# Fitting a nanobody to a ParB/Sulfiredoxin domain protein

An arginine on a helix is the landmark of this site, next to a set of strands that mix greasy and polar side chains. The target is a ParB/Sulfiredoxin domain-containing protein from an Anaerolineaceae bacterium, possibly a single domain of it, and the binder is a nanobody. All structures and outcomes here are computed, with nothing measured at the bench.

Target: MQPQLVLTIMDNFATEAFNQAVRKGTWRAIVSWFTRQCNCLLPLDRDKLRRIMRGQRYLGLQTVPLDQIVGSEGRHQEFDRAFFPRQTHTMERWLSLAKAHYQSVTLPPINLIKVDNNYFVTDGNHRISVARALEQQFIEAEVVEVLTAVPFPSPC

Starting nanobody: QVQLVETGGGLVQPGGSLRLSCAASGFNFGDSETGWARQVPGKGLEWVSYIYADDDPQYQDSVKGRFTISRDNAKSTVYLQMNSLKPEDTAVYYCATDKEDRFLIFMMTSWGQGTQVTVSS

Co-folded model of the target and the binder:
């Protein structure tokens, strides 16, 4: 098979995967509106966390269930609660990561902060989104745990 | 590339004091965040102290009141004054920093090689 034809086929698969993710996100928005369920990613507010932080632990490389990643530092408005895209301006980065998956490229771990029983992504938002769209259950992450004096607010 | 060198470790009796220094080369601490962590024998790596860009120090509960973090930006050096040392403070102490604001010590990419502190009678 010609290399250029293979790359075109992978581009088509990646584009279809993105379009499918957008459709899933649209469906989630409709359902959450009717059921009054929260469909948002939680922001990680550094100032609020800093005020109640009492410790940090390095957990290192962990296999994390994707559905326990509830929030994002800095990109919480670009994705819904299941990390499906809300905006199309990130399509190019999303497609690049989807192509890497179809080419069996090993990606570095994402970075997560664990607070209480929840995870917040600091690096790797698009990798989570692609992994969710490809129906993966787990993702490899470098995890730092923050211990707090009181429970960290978990709005929604 | 940032290089960090810790000094000031050693053997000390319980109740004694030590002052650790973390000197940077190729880096000015300026408004950067810096902290100390320790590797306790038989345990993992744990956070000890952190100083935010606005000179706001933070401490692990077990060291509050005994340890003081400070910095001298003119010397590109961060200090950890350790008083009233206990046997459980025995560890290899590491300093860490980053050119970027990482918020948490374990997200930092520049680490020293460590200095041994042993508290024993």
């Amino acid at each position: 098979m010609q290399p250029q034809l293979v790359l075109t086929i992978m581009d088509n698969f990646a584009t279809e995967a993105f379009n499918q993710a957008v459709r899933k996100g649209t469906w989630r928005a409709i359902v959450s509106w009717f059921t009054r369920q929260c469909n948002c990613l939680l922001p990680l507010d550094r100032d609020k966390l800093r005020r109640i932080m009492r410790g940090q632990r390095y957990l290192g490389l962990q296999t994390v269930p994707l559905d326990q990643i509830v929030g994002s530092e800095g990109r919480h408005q670009e994705f819904d609660r299941a990390f499906f895209p809300r905006q199309t301006h990130t399509m190019e980065r999303w497609l690049s990561l989807a192509k890497a998956h179809y080419q069996s490229v090993t990606l570095p771990p994402i970075n997560l902060i664990k607070v209480d029983n929840n995870y917040f992504v600091t690096d790797g938002n698009h990798r989570i989104s692609v992994a969710r769209a490809l129906e993966q259950q787990f993702i490899e992450a470098e995890v730092v745990e923050v211990l707090t004096a009181v429970p960290f607010p978990s709005p929604c | 590339q940032v290089q960090l060198v810790e000094t000031g470790g050693g053997l000390v009796q319980p109740g004694g004091s030590l002052r650790l220094s973390c000197a940077a080369s190729g880096f000015n601490f300026g408004d950067s965040e810096t902290g100390w962590a320790r590797q306790v024998p038989g345990k993992g790596l744990e956070w000890v102290s952190y100083i935010y860009a606005d000179d706001d120090p933070q401490y692990q509960d077990s060291v509050k009141g005994r340890f003081t973090i400070s910095r001298d930006n003119a010397k590109s050096t961060v200090y950890l004054q350790m008083n009233s040392l206990k046997p459980e403070d025995t560890a290899v102490y590491y300093c860490a920093t980053d050119k970027e604001d990482r918020f948490l010590i374990f997200m930092m990419t520049s680490w020293g090689q460590g200095t041994q502190v042993t508290v024993s009678s």

Numbering runs sequentially along each chain, not by an antibody scheme. Edits are always in the binder, and "the template" is the best design so far.

## 1. F103E

In CDR3, F103 rests against target R46, L49, R50 and M53. What F103E does, basically, is cut predicted binding sharply. No reliable pose emerges. Despite the nearby arginines, a carboxylate is probably a poor substitute for a ring covering nonpolar surface.

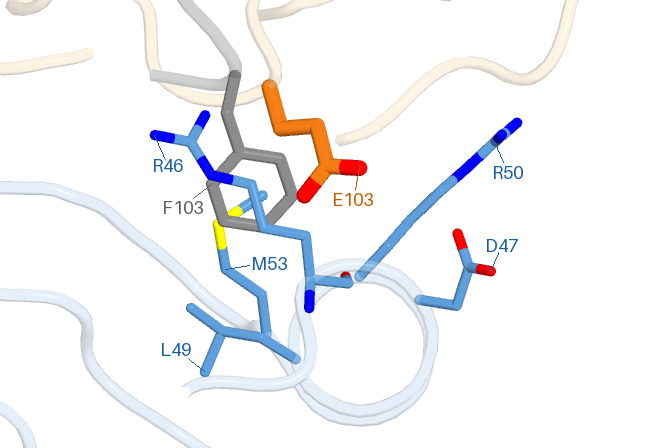
F103E near target R46, L49, R50 and M53, with the old side chain gray, the new one orange and target residues blue. Each close-up shows one of several predicted models, with close polar atoms joined by dashes; only those that persist from model to model count as bonds in the text.

## 2. D56Q and R102Y

CDR2's D56 forms a salt bridge with target R50, while CDR3's R102 only grazes target R46. The verdict on the pair: a much worse predicted binder. The model cannot place it with confidence, and either the lost charge pair or the new ring could be responsible.

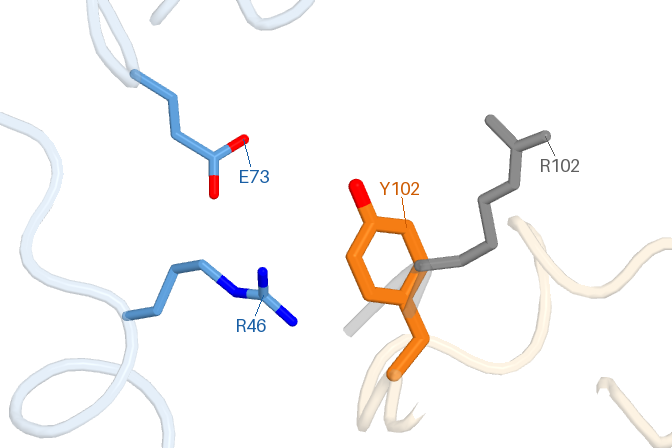
R102Y with target R46 and E73.

## 3. D56E and M107F

D56 pairs with target R50, and CDR3's M107 lies on target I113 and T122. This variant's predicted affinity rises above the template's, so both edits carry forward.

E56 has no lasting contact, while F107 covers target N111, I113 and V144. Framework L45 and W47 gain backbone hydrogen bonds to target Y58 and Q56, respectively, though binder D54 loses its salt bridge and I105 its backbone bond. A ring plausibly suits the strand surface, but the edits share the credit.

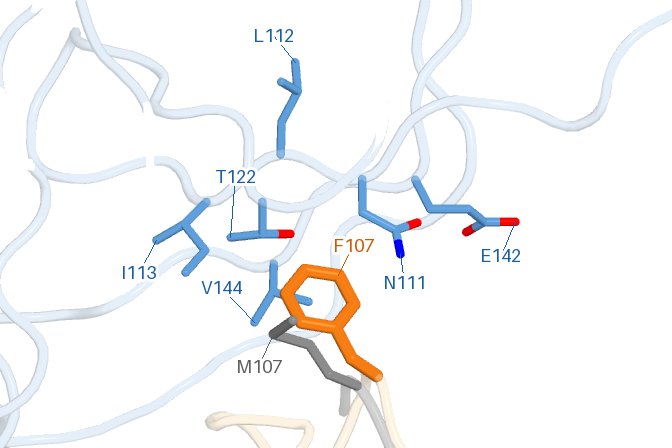
M107F among target N111, I113, T122 and V144.

## 4. L104V

CDR3's L104 sits against target M53, Q56, I113, V144 and V146. Shortening it to valine lowers predicted binding a lot. V104 no longer reaches M53 or V146, and both new framework bonds disappear. In this template, the smaller side chain seems to shift how the nanobody sits.

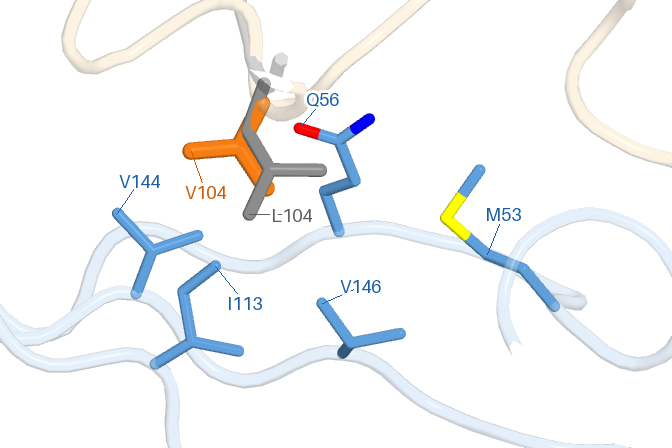
L104V with target M53, Q56, I113, V144 and V146.

## 5. Y52R and L104R

CDR2's Y52 leans on target R50, and L104 fills the mostly nonpolar patch around target I113. The call here is a far weaker predicted binder, with no dependable pose. One new arginine would face another positive charge and the other would bring charge onto greasy surface, so either could be at fault.

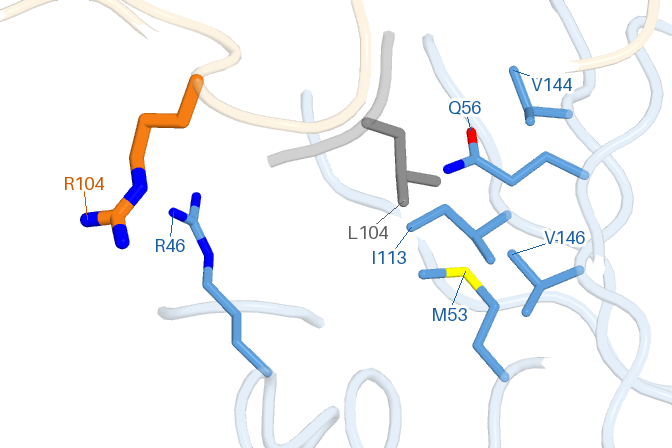
L104R laid onto the earlier design's pose, near target M53, Q56, I113 and V144.

## 6. F103Y

F103 now contacts target R46, L49 and I113. With tyrosine here, expected affinity sinks far below the template's. Y103 hydrogen-bonds to target E73 but leaves L49 and I113, and the L45 and W47 backbone bonds go too. The new polar contact apparently fails to repay the lost packing.

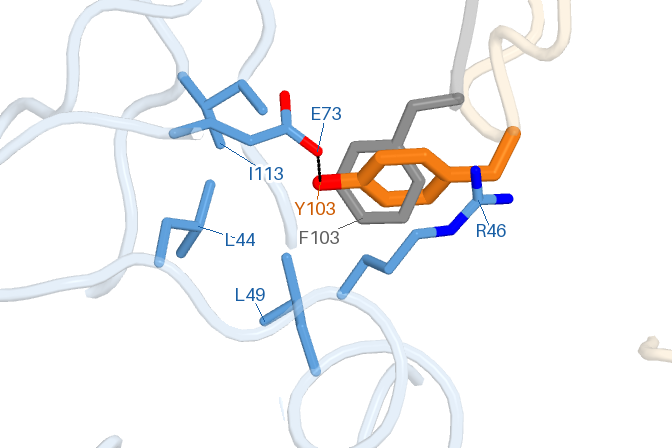
F103Y with target R46, L49, E73 and I113.

## 7. L104T and F107T

L104 and F107 both touch target I113 and V144, among other strand residues. What two threonines do is reduce predicted binding heavily. No convincing complex forms, perhaps because two small polar side chains leave too much greasy surface uncovered.

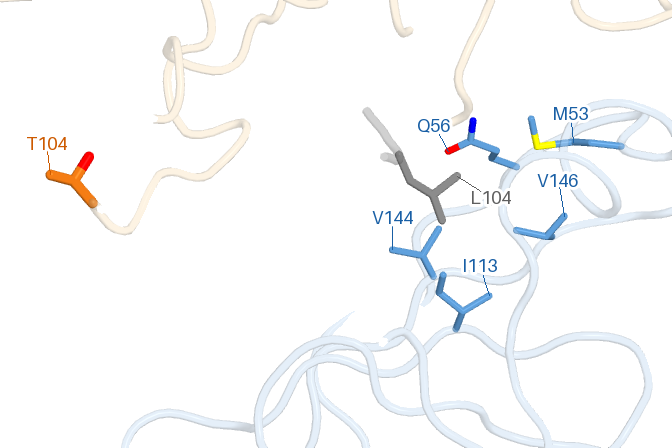
L104T overlaid on the earlier design's pose, beside target Q56, I113, V144 and V146.

## 8. Y52D and F107A

Y52 contacts target R50, and F107 spans target N111, I113 and V144. The prediction for this pair: a much poorer binder. Its placement is uncertain. Aspartate could in principle pair with R50, but two aromatic contacts vanish at once, and their costs cannot be separated.

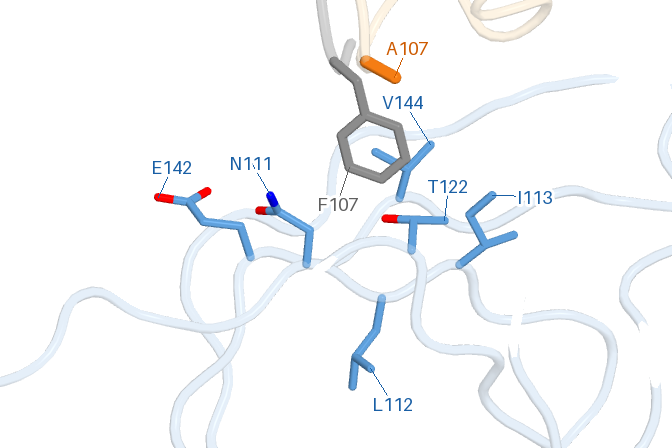
F107A with target N111, I113 and V144.

## 9. I105T

CDR3's I105 only brushes target Q56. The I105T variant's computed affinity falls well below the template's, and no trustworthy pose remains. So light a contact does not explain this; isoleucine may help hold the loop's shape.

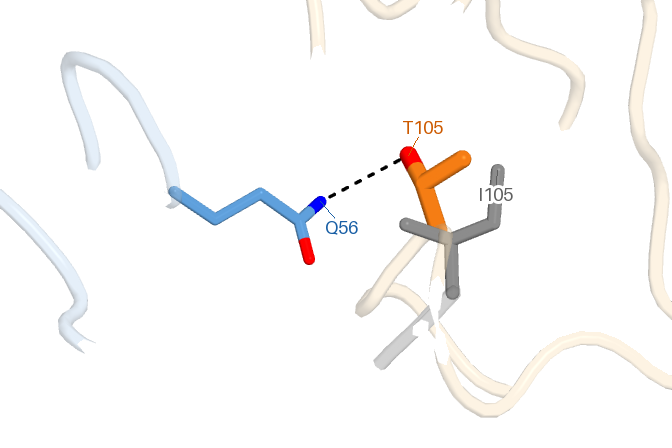
I105T beside target Q56.

## 10. Q58N and F103I

Binder Q58, in CDR2, hydrogen-bonds to the backbone of target R50, while F103 lies on target R46, L49 and I113. Together, these edits weaken predicted binding.

The shorter N58 loses that bond, and I103 trades target L49 for E73. Binder E33 and D54 gain salt bridges, but D101 loses one and binder K64 approaches the like-charged target R54. Reduced reach at 58 or branching at 103 could each contribute.

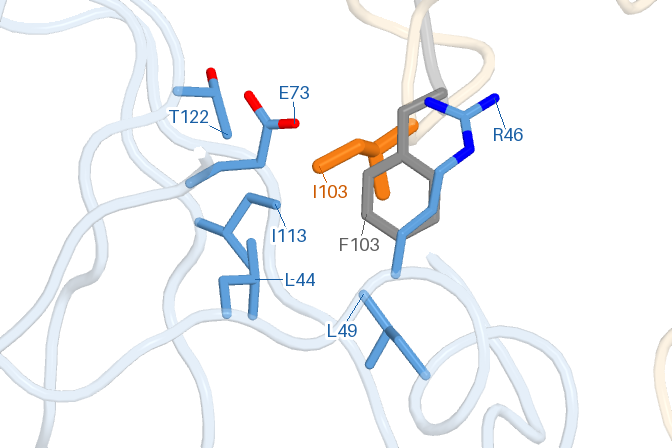
F103I with target R46, L49, E73 and I113.

## 11. F103L and F107Y

F103 touches target R46, L49 and I113, and F107 touches target N111, I113 and V144. The reading on this pair: a better predicted binder, and the new template.

L103 keeps all three neighbors, while Y107 moves to target N111 and T122, hydrogen-bonding to the latter. Binder Y50 picks up target M53, and R102 and I105 gain backbone hydrogen bonds to target R50 and Q56. Preserved packing plus a new polar anchor may explain the gain, though this comparison isolates neither edit.

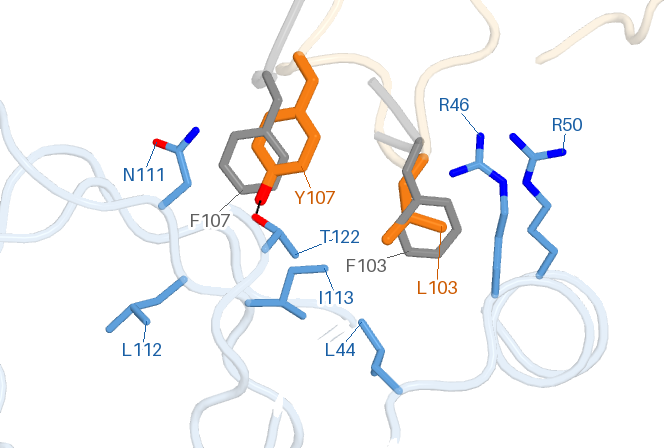
F103L and F107Y with target R46, N111, I113 and T122.

## 12. L104V and Y107F

L104 contacts target Q56, I113, V144 and V146, and Y107 bonds to target T122. This variant's modelled affinity drops below the template's. V104 gives up V146, while F107, lacking the hydroxyl, leaves T122 for target L112, E142 and V144. Binder Y50 also loses target M53. Either edit might have loosened the fit.

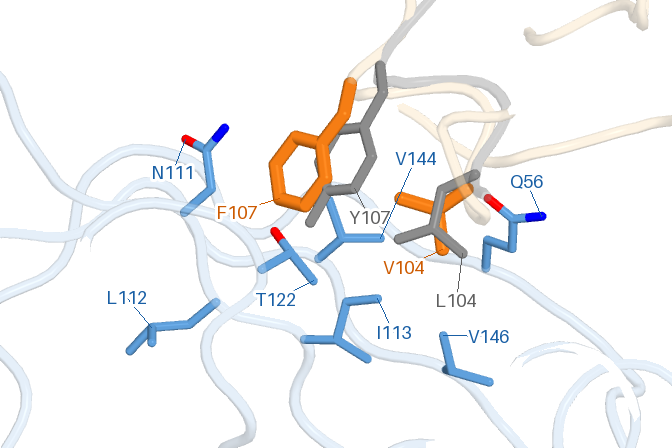
Y107F and L104V among target Q56, N111, I113, T122 and V144.

## 13. D101N

CDR3's D101 makes salt bridges with target R46 and R50, plus a backbone hydrogen bond to R46. What D101N does is slash predicted binding, leaving no credible pose. Asparagine is nearly the same size, so the missing negative charge is the likely cause.

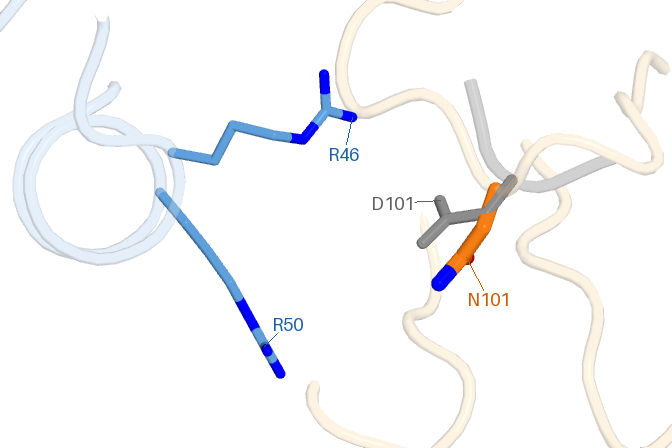
D101N with target R46 and R50.

## 14. L104V

L104 still rests on target Q56, I113, V144 and V146, now with L103 and Y107 as loop neighbors. The assessment: a stronger predicted binder, so V104 joins the template.

Valine drops V146 and D101 loses its bridge to target R50, but Y107 gains target I113. The same edit hurt in variant 4, so the room it frees probably helps only with suitable neighbors. Variant 12 differs from this one only by having F107, which points to the value of the tyrosine hydroxyl.

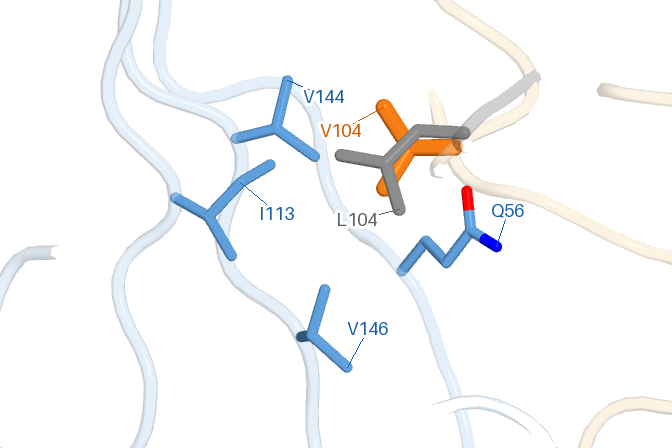
L104V with target Q56, I113, V144 and V146.

## 15. R102W and F106G

R102 makes a backbone hydrogen bond to target R50, and F106 lies across target Q56, R57, Y58 and V144. Predicted affinity for this variant lands far beneath the template's, with no settled pose. Glycine removes a broad contact and probably loosens CDR3, although the bulky tryptophan may also interfere.

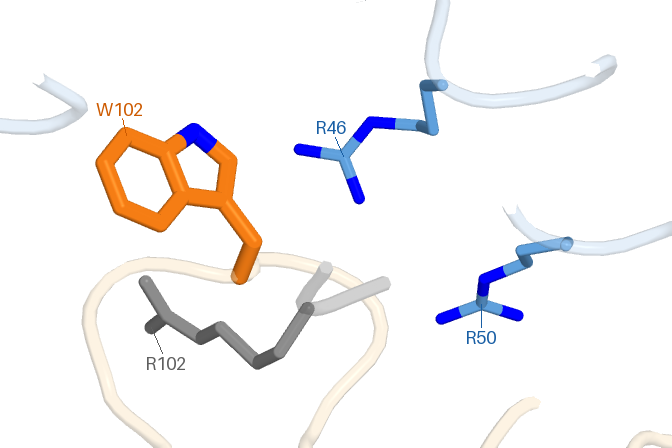
R102W placed on the earlier design's pose, near target R46 and R50.

## What the predictions favor

The best design is variant 14, carrying D56E, F103L, L104V and M107Y. It has a confidently modelled interface and far better predicted binding than the start.

Final nanobody: QVQLVETGGGLVQPGGSLRLSCAASGFNFGDSETGWARQVPGKGLEWVSYIYADDEPQYQDSVKGRFTISRDNAKSTVYLQMNSLKPEDTAVYYCATDKEDRLVIFYMTSWGQGTQVTVSS

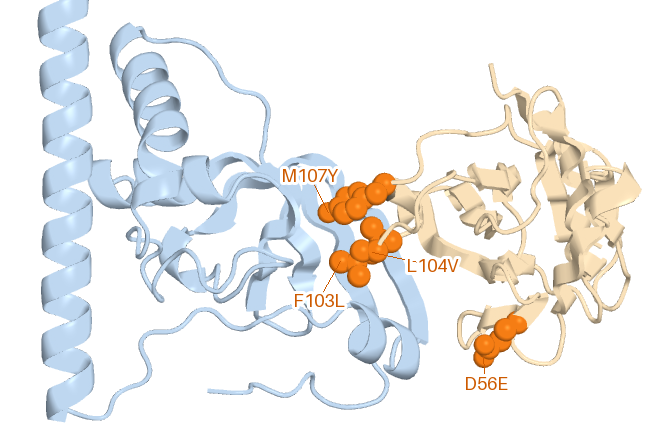
The final complex, with the target pale blue, the binder pale orange and side chains that differ from the start as orange spheres.

The predictions favor a largely hydrophobic CDR3 spanning the target's helix and strands. Position 103 suits leucine or phenylalanine, which both reach target L49 and I113. Position 104 suits an aliphatic side chain, with valine preferred alongside L103 and Y107. Keep isoleucine at 105, the ring at 106 against target Y58, and a tyrosine at 107 that bonds to target T122.

Around that core, binder L45, W47 and D61 pair backbone to backbone with target Y58, Q56 and R54, while binder E33, Y52, Q58 and R102 surround target R50. An acid at 101 is favored too, although its salt bridges are not steady features of the final model.

Avoid glutamate or tyrosine at 103, threonine at 105 and asparagine at 101. Paired edits also caution against polar residues at 104 and small ones at 106 or 107. Judge size changes in CDR3 together with their neighbors, since the same edit can go either way.